Target, a DUF4325 domain-containing protein from Alphaproteobacteria: MTEISIARDFSRTPGGRFRRHGPFSGEDFRERHLEGALVAALKSGEPIVIQFDGVAGLPSSFLEEAFGGLVRRHPNESVVRLLQFSATERALLPYVALAKQYVQEAAVSA

Starting binder, a nanobody (VHH): QVQLQESGGGLVQAGGSLRLSCAASGRTSSITQMGWFRQAPGTEREFVAAIIIDDLRRYYADSVKGRFTISIDKAKNTVYLQMNSLKPEDTAVYYCAAVSSETGVGDYSYWGQGTQVTVSS

Backbone model:
Amino acid sequence: MTEISIARDFSRTPGGRFRRHGPFSGEDFRERHLEGALVAALKSGEPIVIQFDGVAGLPSSFLEEAFGGLVRRHPNESVVRLLQFSATERALLPYVALAKQYVQEAAVSA
Amino acid sequence: QVQLQESGGGLVQAGGSLRLSCAASGRTSSITQMGWFRQAPGTEREFVAAIIIDDLRRYYADSVKGRFTISIDKAKNTVYLQMNSLKPEDTAVYYCAAVSSETGVGDYSYWGQGTQVTVSS
Repeated sequence: MTEISIARDFSRTPGGRFRRHGPFSGEDFRERHLEGALVAALKSGEPIVIQFDGVAGLPSSFLEEAFGGLVRRHPNESVVRLLQFSATERALLPYVALAKQYVQEAAVSA
Repeated sequence: QVQLQESGGGLVQAGGSLRLSCAASGRTSSITQMGWFRQAPGTEREFVAAIIIDDLRRYYADSVKGRFTISIDKAKNTVYLQMNSLKPEDTAVYYCAAVSSETGVGDYSYWGQGTQVTVSS
């Protein structure tokens, strides 16, 4: 099992969609953290757990590019099954729900 | 409310150097990042460099790494962009921008008016 903490491993205040929009983008997070974790998860069969606790906020464009973008680049059922989203802070549950929504939307379009 | 004022733009020959300044005023204690963006005619505005105020980590677009350096004088609330080995493709209006802790995200919400940099061959 691979756990990636957005707050500890990337940024407490992620930015927007693409690198041209500034540091800590969804594109940057996907390419630097998610792609390698996916390679490992496909070999092991163990999930990638995305930990949301500690973030101050998350732009919807960040979530869509990071997680929807991962599914679009790897259009198979294993990617959707391997992504898990975790939060213990109640205020972050809407972000978890939105990330799940973007993953499902990208999977349907594939 | 945060106000940003750029200065230091101008005309310079290719291979030359230029230093831009950005003075921040107003509620500057809420600023968590400052950065530089640029826009050439007919293109989208693009990220150039950023500095995180608390720990001074620096980030650069690939096109400027090794040539540009961002720095800050916290006492003056002023960020600098040292631009070396300038190329004609660096010609653009350069904007200073800031991220406020009040938004909870890393989006740049305050912008200066821009300063023109022109690099002649």

Residues are numbered sequentially along each chain, without an antibody numbering scheme. The site comprised target loop residues Arg12 to Gly16, Gly22 to Phe24 and Ala56 to Pro59, with helical Arg19 to His21. The binder's framework met target Arg20 to Pro23, its CDR2 lay against Pro23 and Phe24, and its CDR3 reached Thr13, Pro14 and Gly57 to Pro59.

All structures and changes in binding described here were computed, and none was checked by experiment. Each candidate was compared with the reference, the best design up to that point.

## Candidate 1: G104S

Binder Gly104, in CDR3, made a backbone-to-backbone hydrogen bond with target Gly57. Serine here was predicted to be severely damaging, and no reliable pose emerged. Serine can make the same backbone bond, so the cost may have come from altered conformational preferences in this version of the loop.

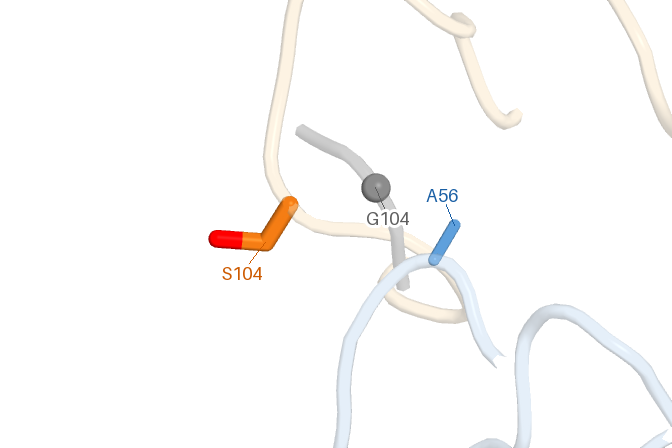
G104S laid onto the reference pose near target Ala56, with the old residue gray, the new one orange and target residues blue. These views use one predicted model apiece and draw its polar contacts as dashes; the text goes by what most predictions agree on, which may be fewer bonds.

## Candidate 2: Y108N

Tyr108, also in the binder's CDR3, only grazed target His21 and Pro23. With asparagine, the candidate ranked far lower and could not be placed confidently. Such light contacts hardly explain the loss, but the aromatic ring may have supported the binder's own loop.

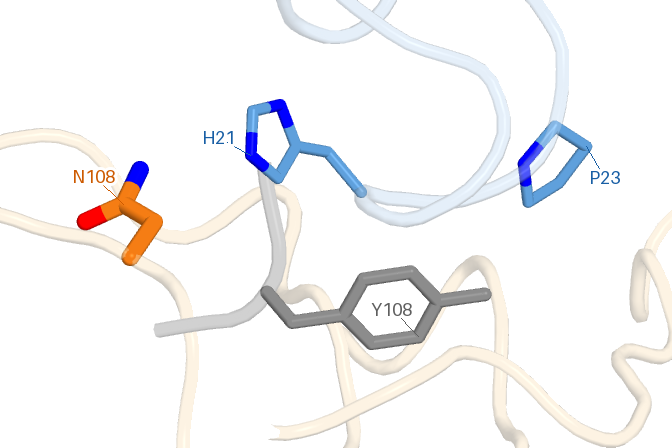
Y108N superimposed on the reference pose beside target His21 and Pro23.

## Candidate 3: Y108Q

Glutamine, a longer amide, replaced the same binder tyrosine at the edge of target His21 and Pro23. The predicted effect was strongly negative, and the binding mode was uncertain. Extra reach apparently could not substitute for a broad, rigid ring.

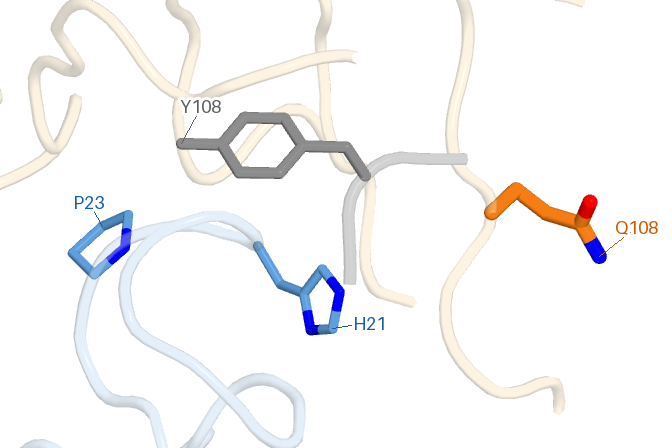
Y108Q overlaid on the reference pose, with target His21 and Pro23.

## Candidate 4: V105T

Binder Val105, in CDR3, rested against target Gly57, Leu58 and Pro59. Threonine was computed to be highly favorable, and this candidate became the reference.

Thr105 packed against target Gly57 and Pro59, so added contacts did not explain the gain. Threonine keeps valine's branched shape while exchanging a methyl for a hydroxyl, which may suit a spot bordered by polar backbone.

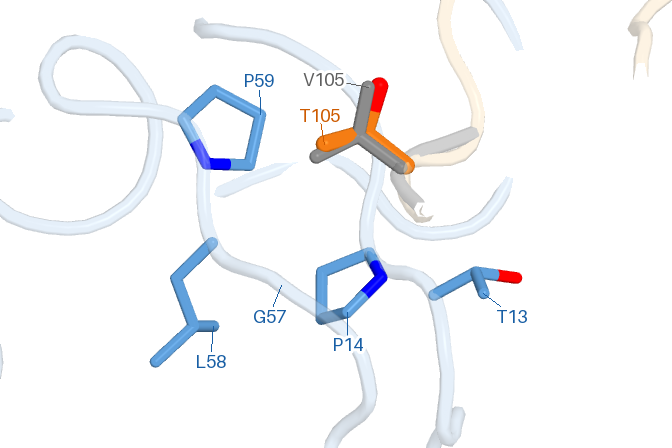
V105T among target Thr13, Pro14, Gly57, Leu58 and Pro59.

## Candidate 5: G104D

Aspartate replaced binder Gly104, whose backbone bonded to that of target Gly57. This was expected to hurt badly, and the model found no convincing pose. A carboxylate close to the target's backbone could be costly to strip of water, or it could have unsettled the loop.

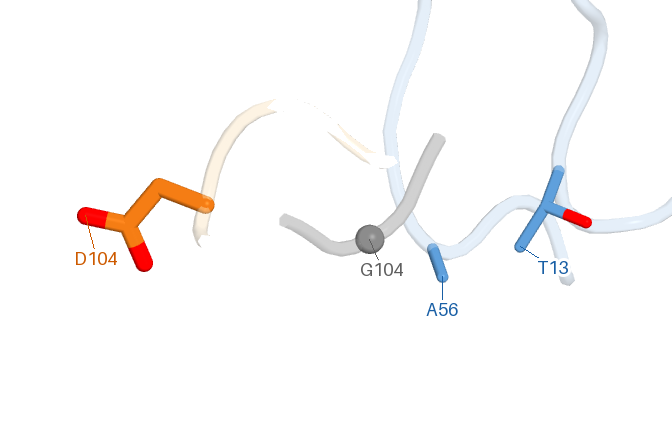
G104D laid onto the reference pose near target Thr13 and Ala56.

## Candidate 6: Y108N

Asparagine was tried again at binder position 108, now alongside Thr105, where the tyrosine brushed target His21, Gly22 and Pro23. The candidate ranked far lower, without a dependable pose. Whatever the ring provided, the gain at position 105 apparently could not cover its loss.

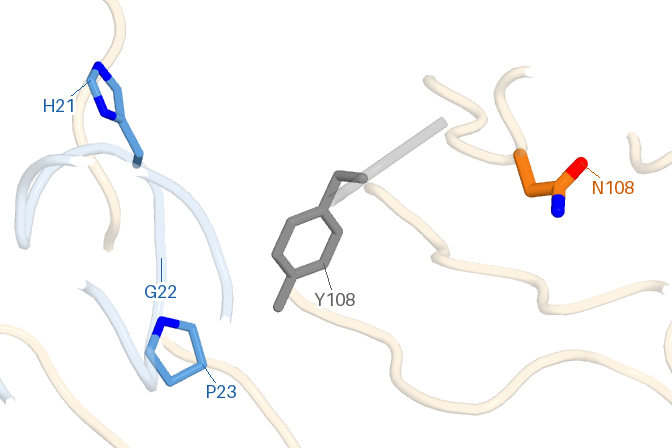
Y108N overlaid on the reference pose beside target His21, Gly22 and Pro23.

## Candidate 7: T103S

Binder Thr103, in CDR3, had no persistent contact with the target. Serine was predicted to be tolerated, with essentially no change, and the reference kept threonine. Ser103 also made no lasting contact, suggesting that the lost methyl had done little for the interface.

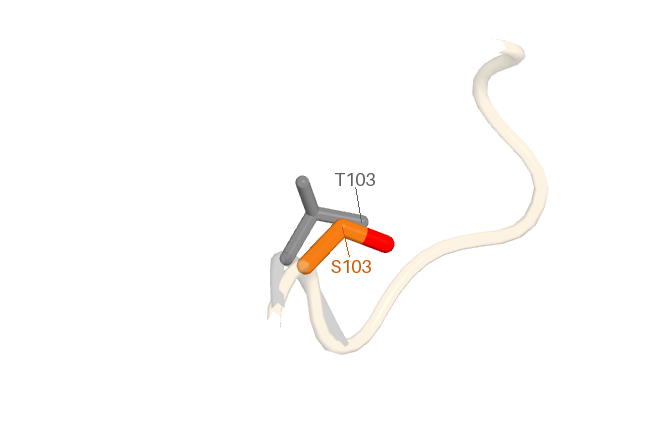
T103S, with no target residue close enough to be drawn.

## Candidate 8: G106W

Binder Gly106 hydrogen-bonded through its backbone to the backbones of target Thr13 and Pro14. Tryptophan was computed to be very unfavorable, leaving the complex poorly defined. The chains approached closely here, and a bulky indole probably had no room.

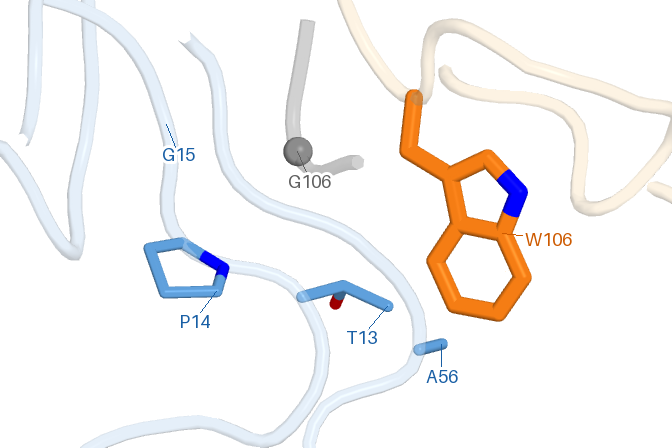
G106W laid onto the reference pose among target Thr13, Pro14, Gly15 and Ala56.

## Candidate 9: I52S

In the starting complex, Ile52 of the binder's CDR2 lay against target Phe24. The predicted effect of serine was sharply negative, and no trustworthy pose remained. A small polar group likely removed hydrophobic cover from the phenyl ring or weakened packing within the binder.

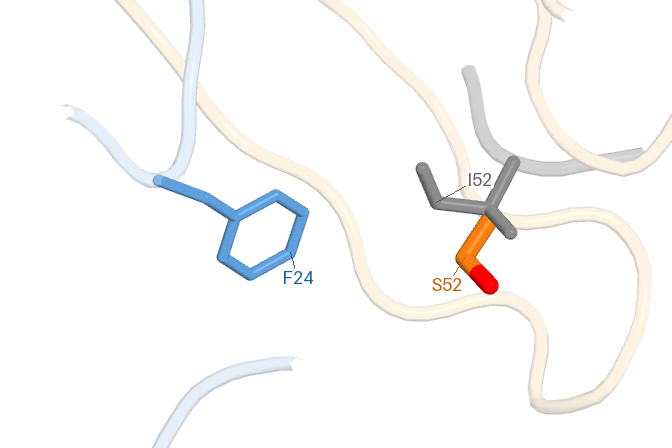
I52S next to target Phe24.

## Candidate 10: T105S

Binder Thr105 sat against target Gly57 and Pro59. Serine, which keeps the hydroxyl but lacks the methyl, ranked far lower and was not retained.

Ser105 still touched target Pro59 but no longer packed against Gly57. Taken with the valine result, this suggested that the position benefited from branched shape and polarity together.

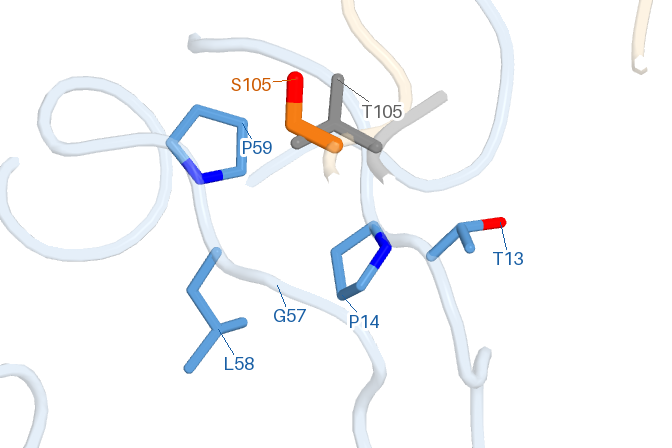
T105S among target Thr13, Pro14, Gly57, Leu58 and Pro59.

## Candidate 11: Y108V

Valine replaced binder Tyr108, which lightly touched target His21, Gly22 and Pro23. It was predicted to be heavily damaging, and the placement was unreliable. A small hydrophobic residue had now fared poorly, as had both amides, pointing to the ring's size or shape as the likely requirement.

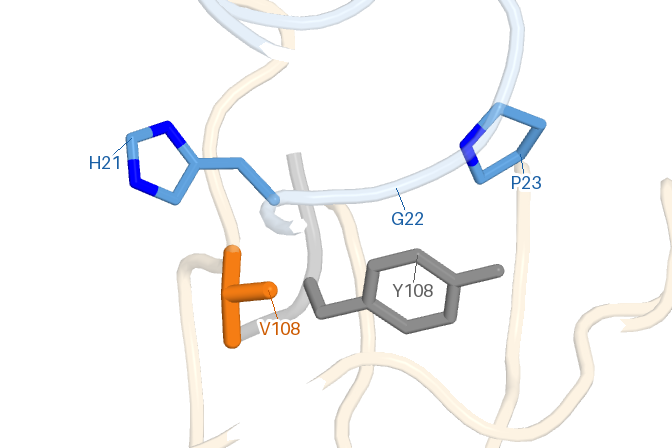
Y108V beside target His21, Gly22 and Pro23.

## Candidate 12: G104L

Leucine was placed at binder position 104, where glycine shared a backbone hydrogen bond with target Gly57. The candidate ranked far lower and gave no credible pose. With Thr105 and Asp107 nearby, the loop seemed to accommodate added side chains poorly, though the contacts did not show why.

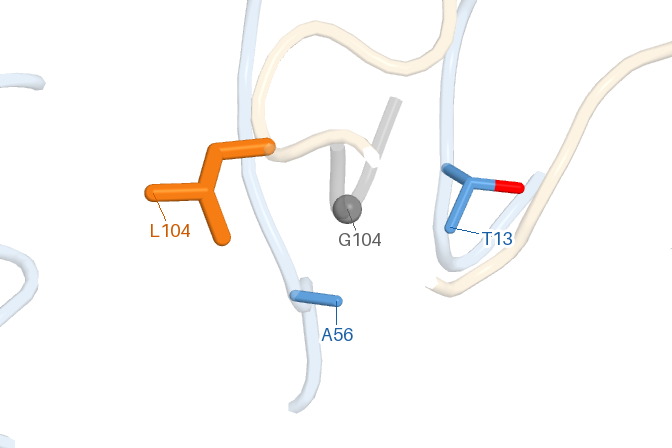
G104L superimposed on the reference pose near target Thr13 and Ala56.

## Candidate 13: Y59W

Binder Tyr59, in CDR2, packed against target Pro23 and Phe24. Tryptophan was expected to hurt considerably, and the pose became uncertain. Aromatic rings generally pair well with proline and phenylalanine, but the larger indole may not have fitted the space.

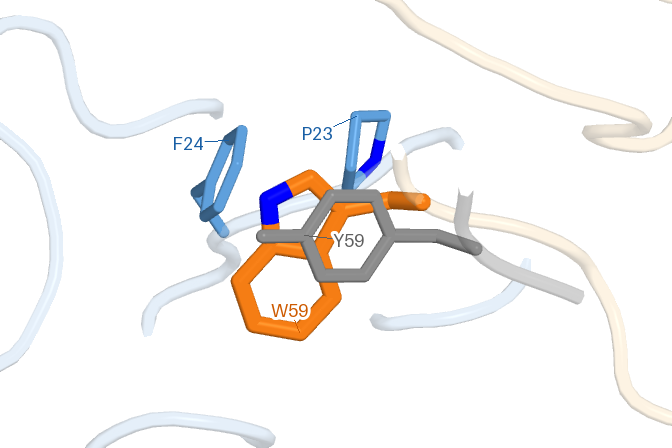
Y59W beside target Pro23 and Phe24.

## Candidate 14: Y59M

Methionine took the place of the same binder tyrosine against target Pro23 and Phe24. It was computed to be strongly unfavorable, with no well-supported pose. A flexible chain lacks a flat packing face, so both results suggested a preference for tyrosine's particular geometry.

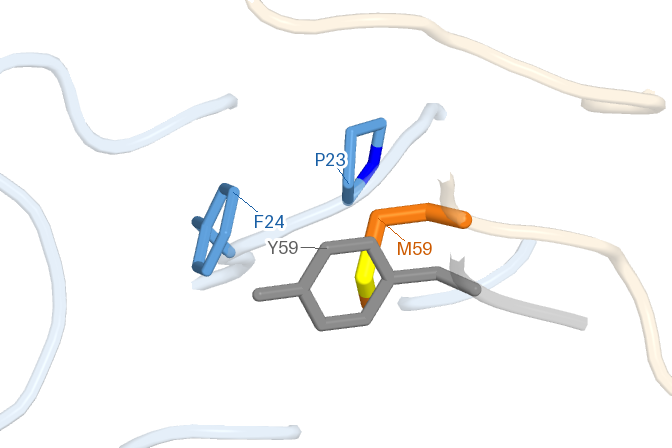
Y59M next to target Pro23 and Phe24.

## Candidate 15: Q33M

Gln33, in the binder's CDR1, made only glancing contact with target Pro23 and Phe24. Methionine ranked far lower, and the binder could not be positioned reliably. The contacts did not account for this, although the amide might have helped organize neighboring binder residues.

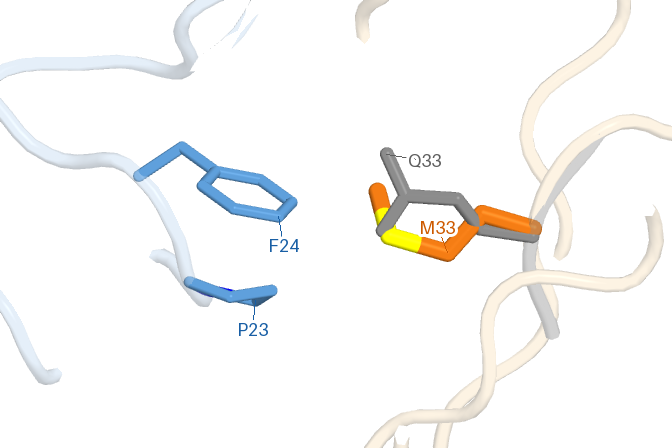
Q33M laid onto the reference pose near target Pro23 and Phe24.

## Candidate 16: D107P

Binder Asp107, in CDR3, skimmed target Gly15, Gly16 and Pro59. Proline was predicted to be very damaging, and no clear pose resulted. It restricts the backbone and removes an amide hydrogen, which could have distorted the loop beside the binder's hydrogen-bonding Gly106.

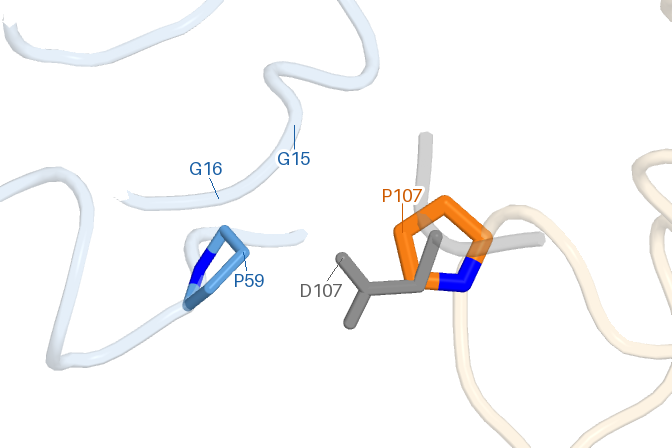
D107P overlaid on the reference pose near target Gly15, Gly16 and Pro59.

## Candidate 17: D107L

Leucine replaced the same binder aspartate at the fringe of target Gly15, Gly16 and Pro59. The predicted effect was positive, and the candidate, carrying V105T+D107L, became the reference.

Leu107 packed against target Gly15 and Pro59. These residues offer no positive charge to a carboxylate, so a nonpolar side chain probably suited them better. Unlike proline, leucine also left the backbone free to keep its shape.

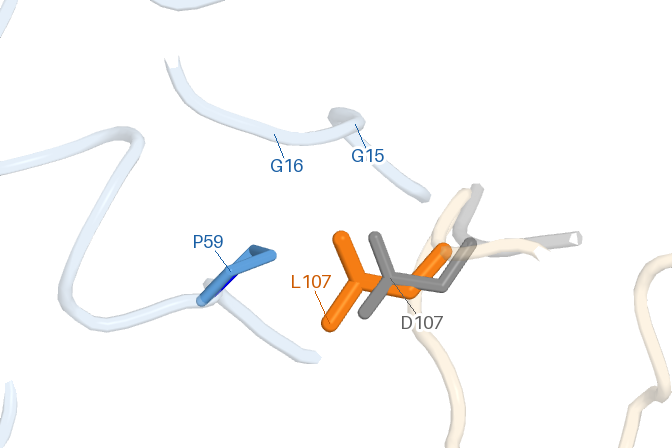
D107L beside target Gly15, Gly16 and Pro59.

## Candidate 18: G104L

Leucine again replaced binder Gly104, the backbone partner of target Gly57, this time with Leu107 present. It was predicted to be tolerated, ranking about level with the reference, which kept glycine.

Leu104 preserved the backbone bond to target Gly57 and packed against Ala56. This candidate differed from candidate 12 only at position 107, so Leu107 may have anchored the loop well enough to accept the side chain. Glycine was therefore not a strict requirement.

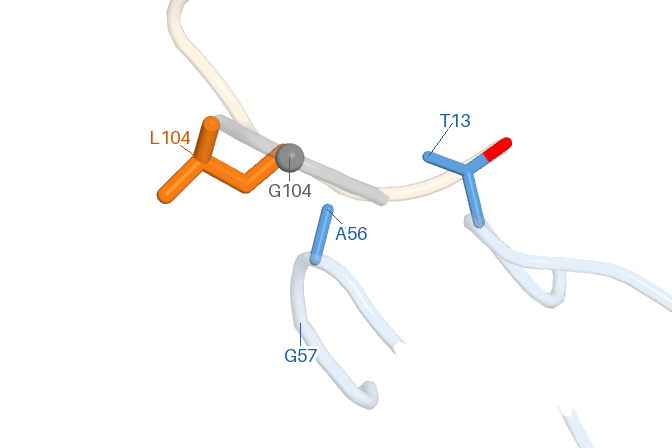
G104L among target Thr13, Ala56 and Gly57.

## The resulting design

The best design overall was candidate 17, with V105T+D107L: QVQLQESGGGLVQAGGSLRLSCAASGRTSSITQMGWFRQAPGTEREFVAAIIIDDLRRYYADSVKGRFTISIDKAKNTVYLQMNSLKPEDTAVYYCAAVSSETGTGLYSYWGQGTQVTVSS

It ranked far higher than the starting binder, and its interface was predicted with confidence. In this model, binder Thr105 touched target Leu58 as well as Gly57 and Pro59.

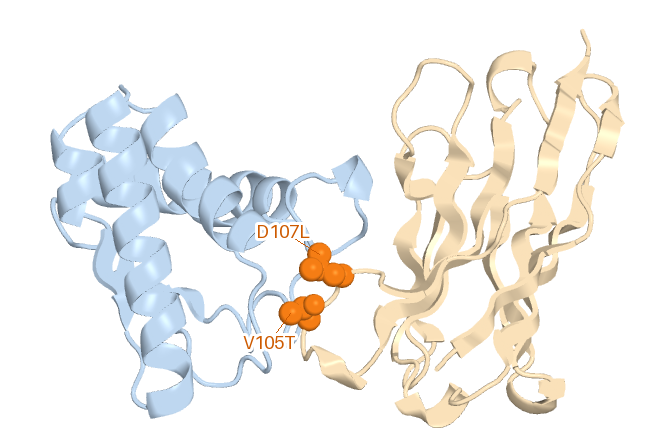
The whole final complex, with the target pale blue, the binder pale orange and the side chains that differ from the start as orange spheres.

## What the predictions favored for this target

In CDR3, the predictions favored backbone pairing supported by well-fitted side chains. Binder Gly104 bonded to target Gly57, and binder Gly106 to target Thr13 and Pro14. Position 105 did best with branched, polar threonine, and position 107 with nonpolar leucine against target Gly15 and Pro59.

Around target Pro23 and Phe24, they favored keeping binder Tyr59. Binder Ile52, Gln33 and Tyr108 also appeared worth keeping, although none was a prominent contact in the final model. The remaining contacts were never varied: binder Glu44 formed a salt bridge with target Arg20, Phe37 packed against His21, and Ala50 against Pro23. Binder Phe47 bonded to the backbone of target Arg20 and lay against Arg20, Gly22 and Pro23.

The predictions argued against bulk at binder position 106, proline at 107, serine at 52 or 105, methionine at 33 or 59, tryptophan at 59 and smaller nonaromatic residues at 108. Every replacement tried at 104 was costly while Asp107 remained, and leucine was merely neutral alongside Leu107, so glycine stayed the safest choice there.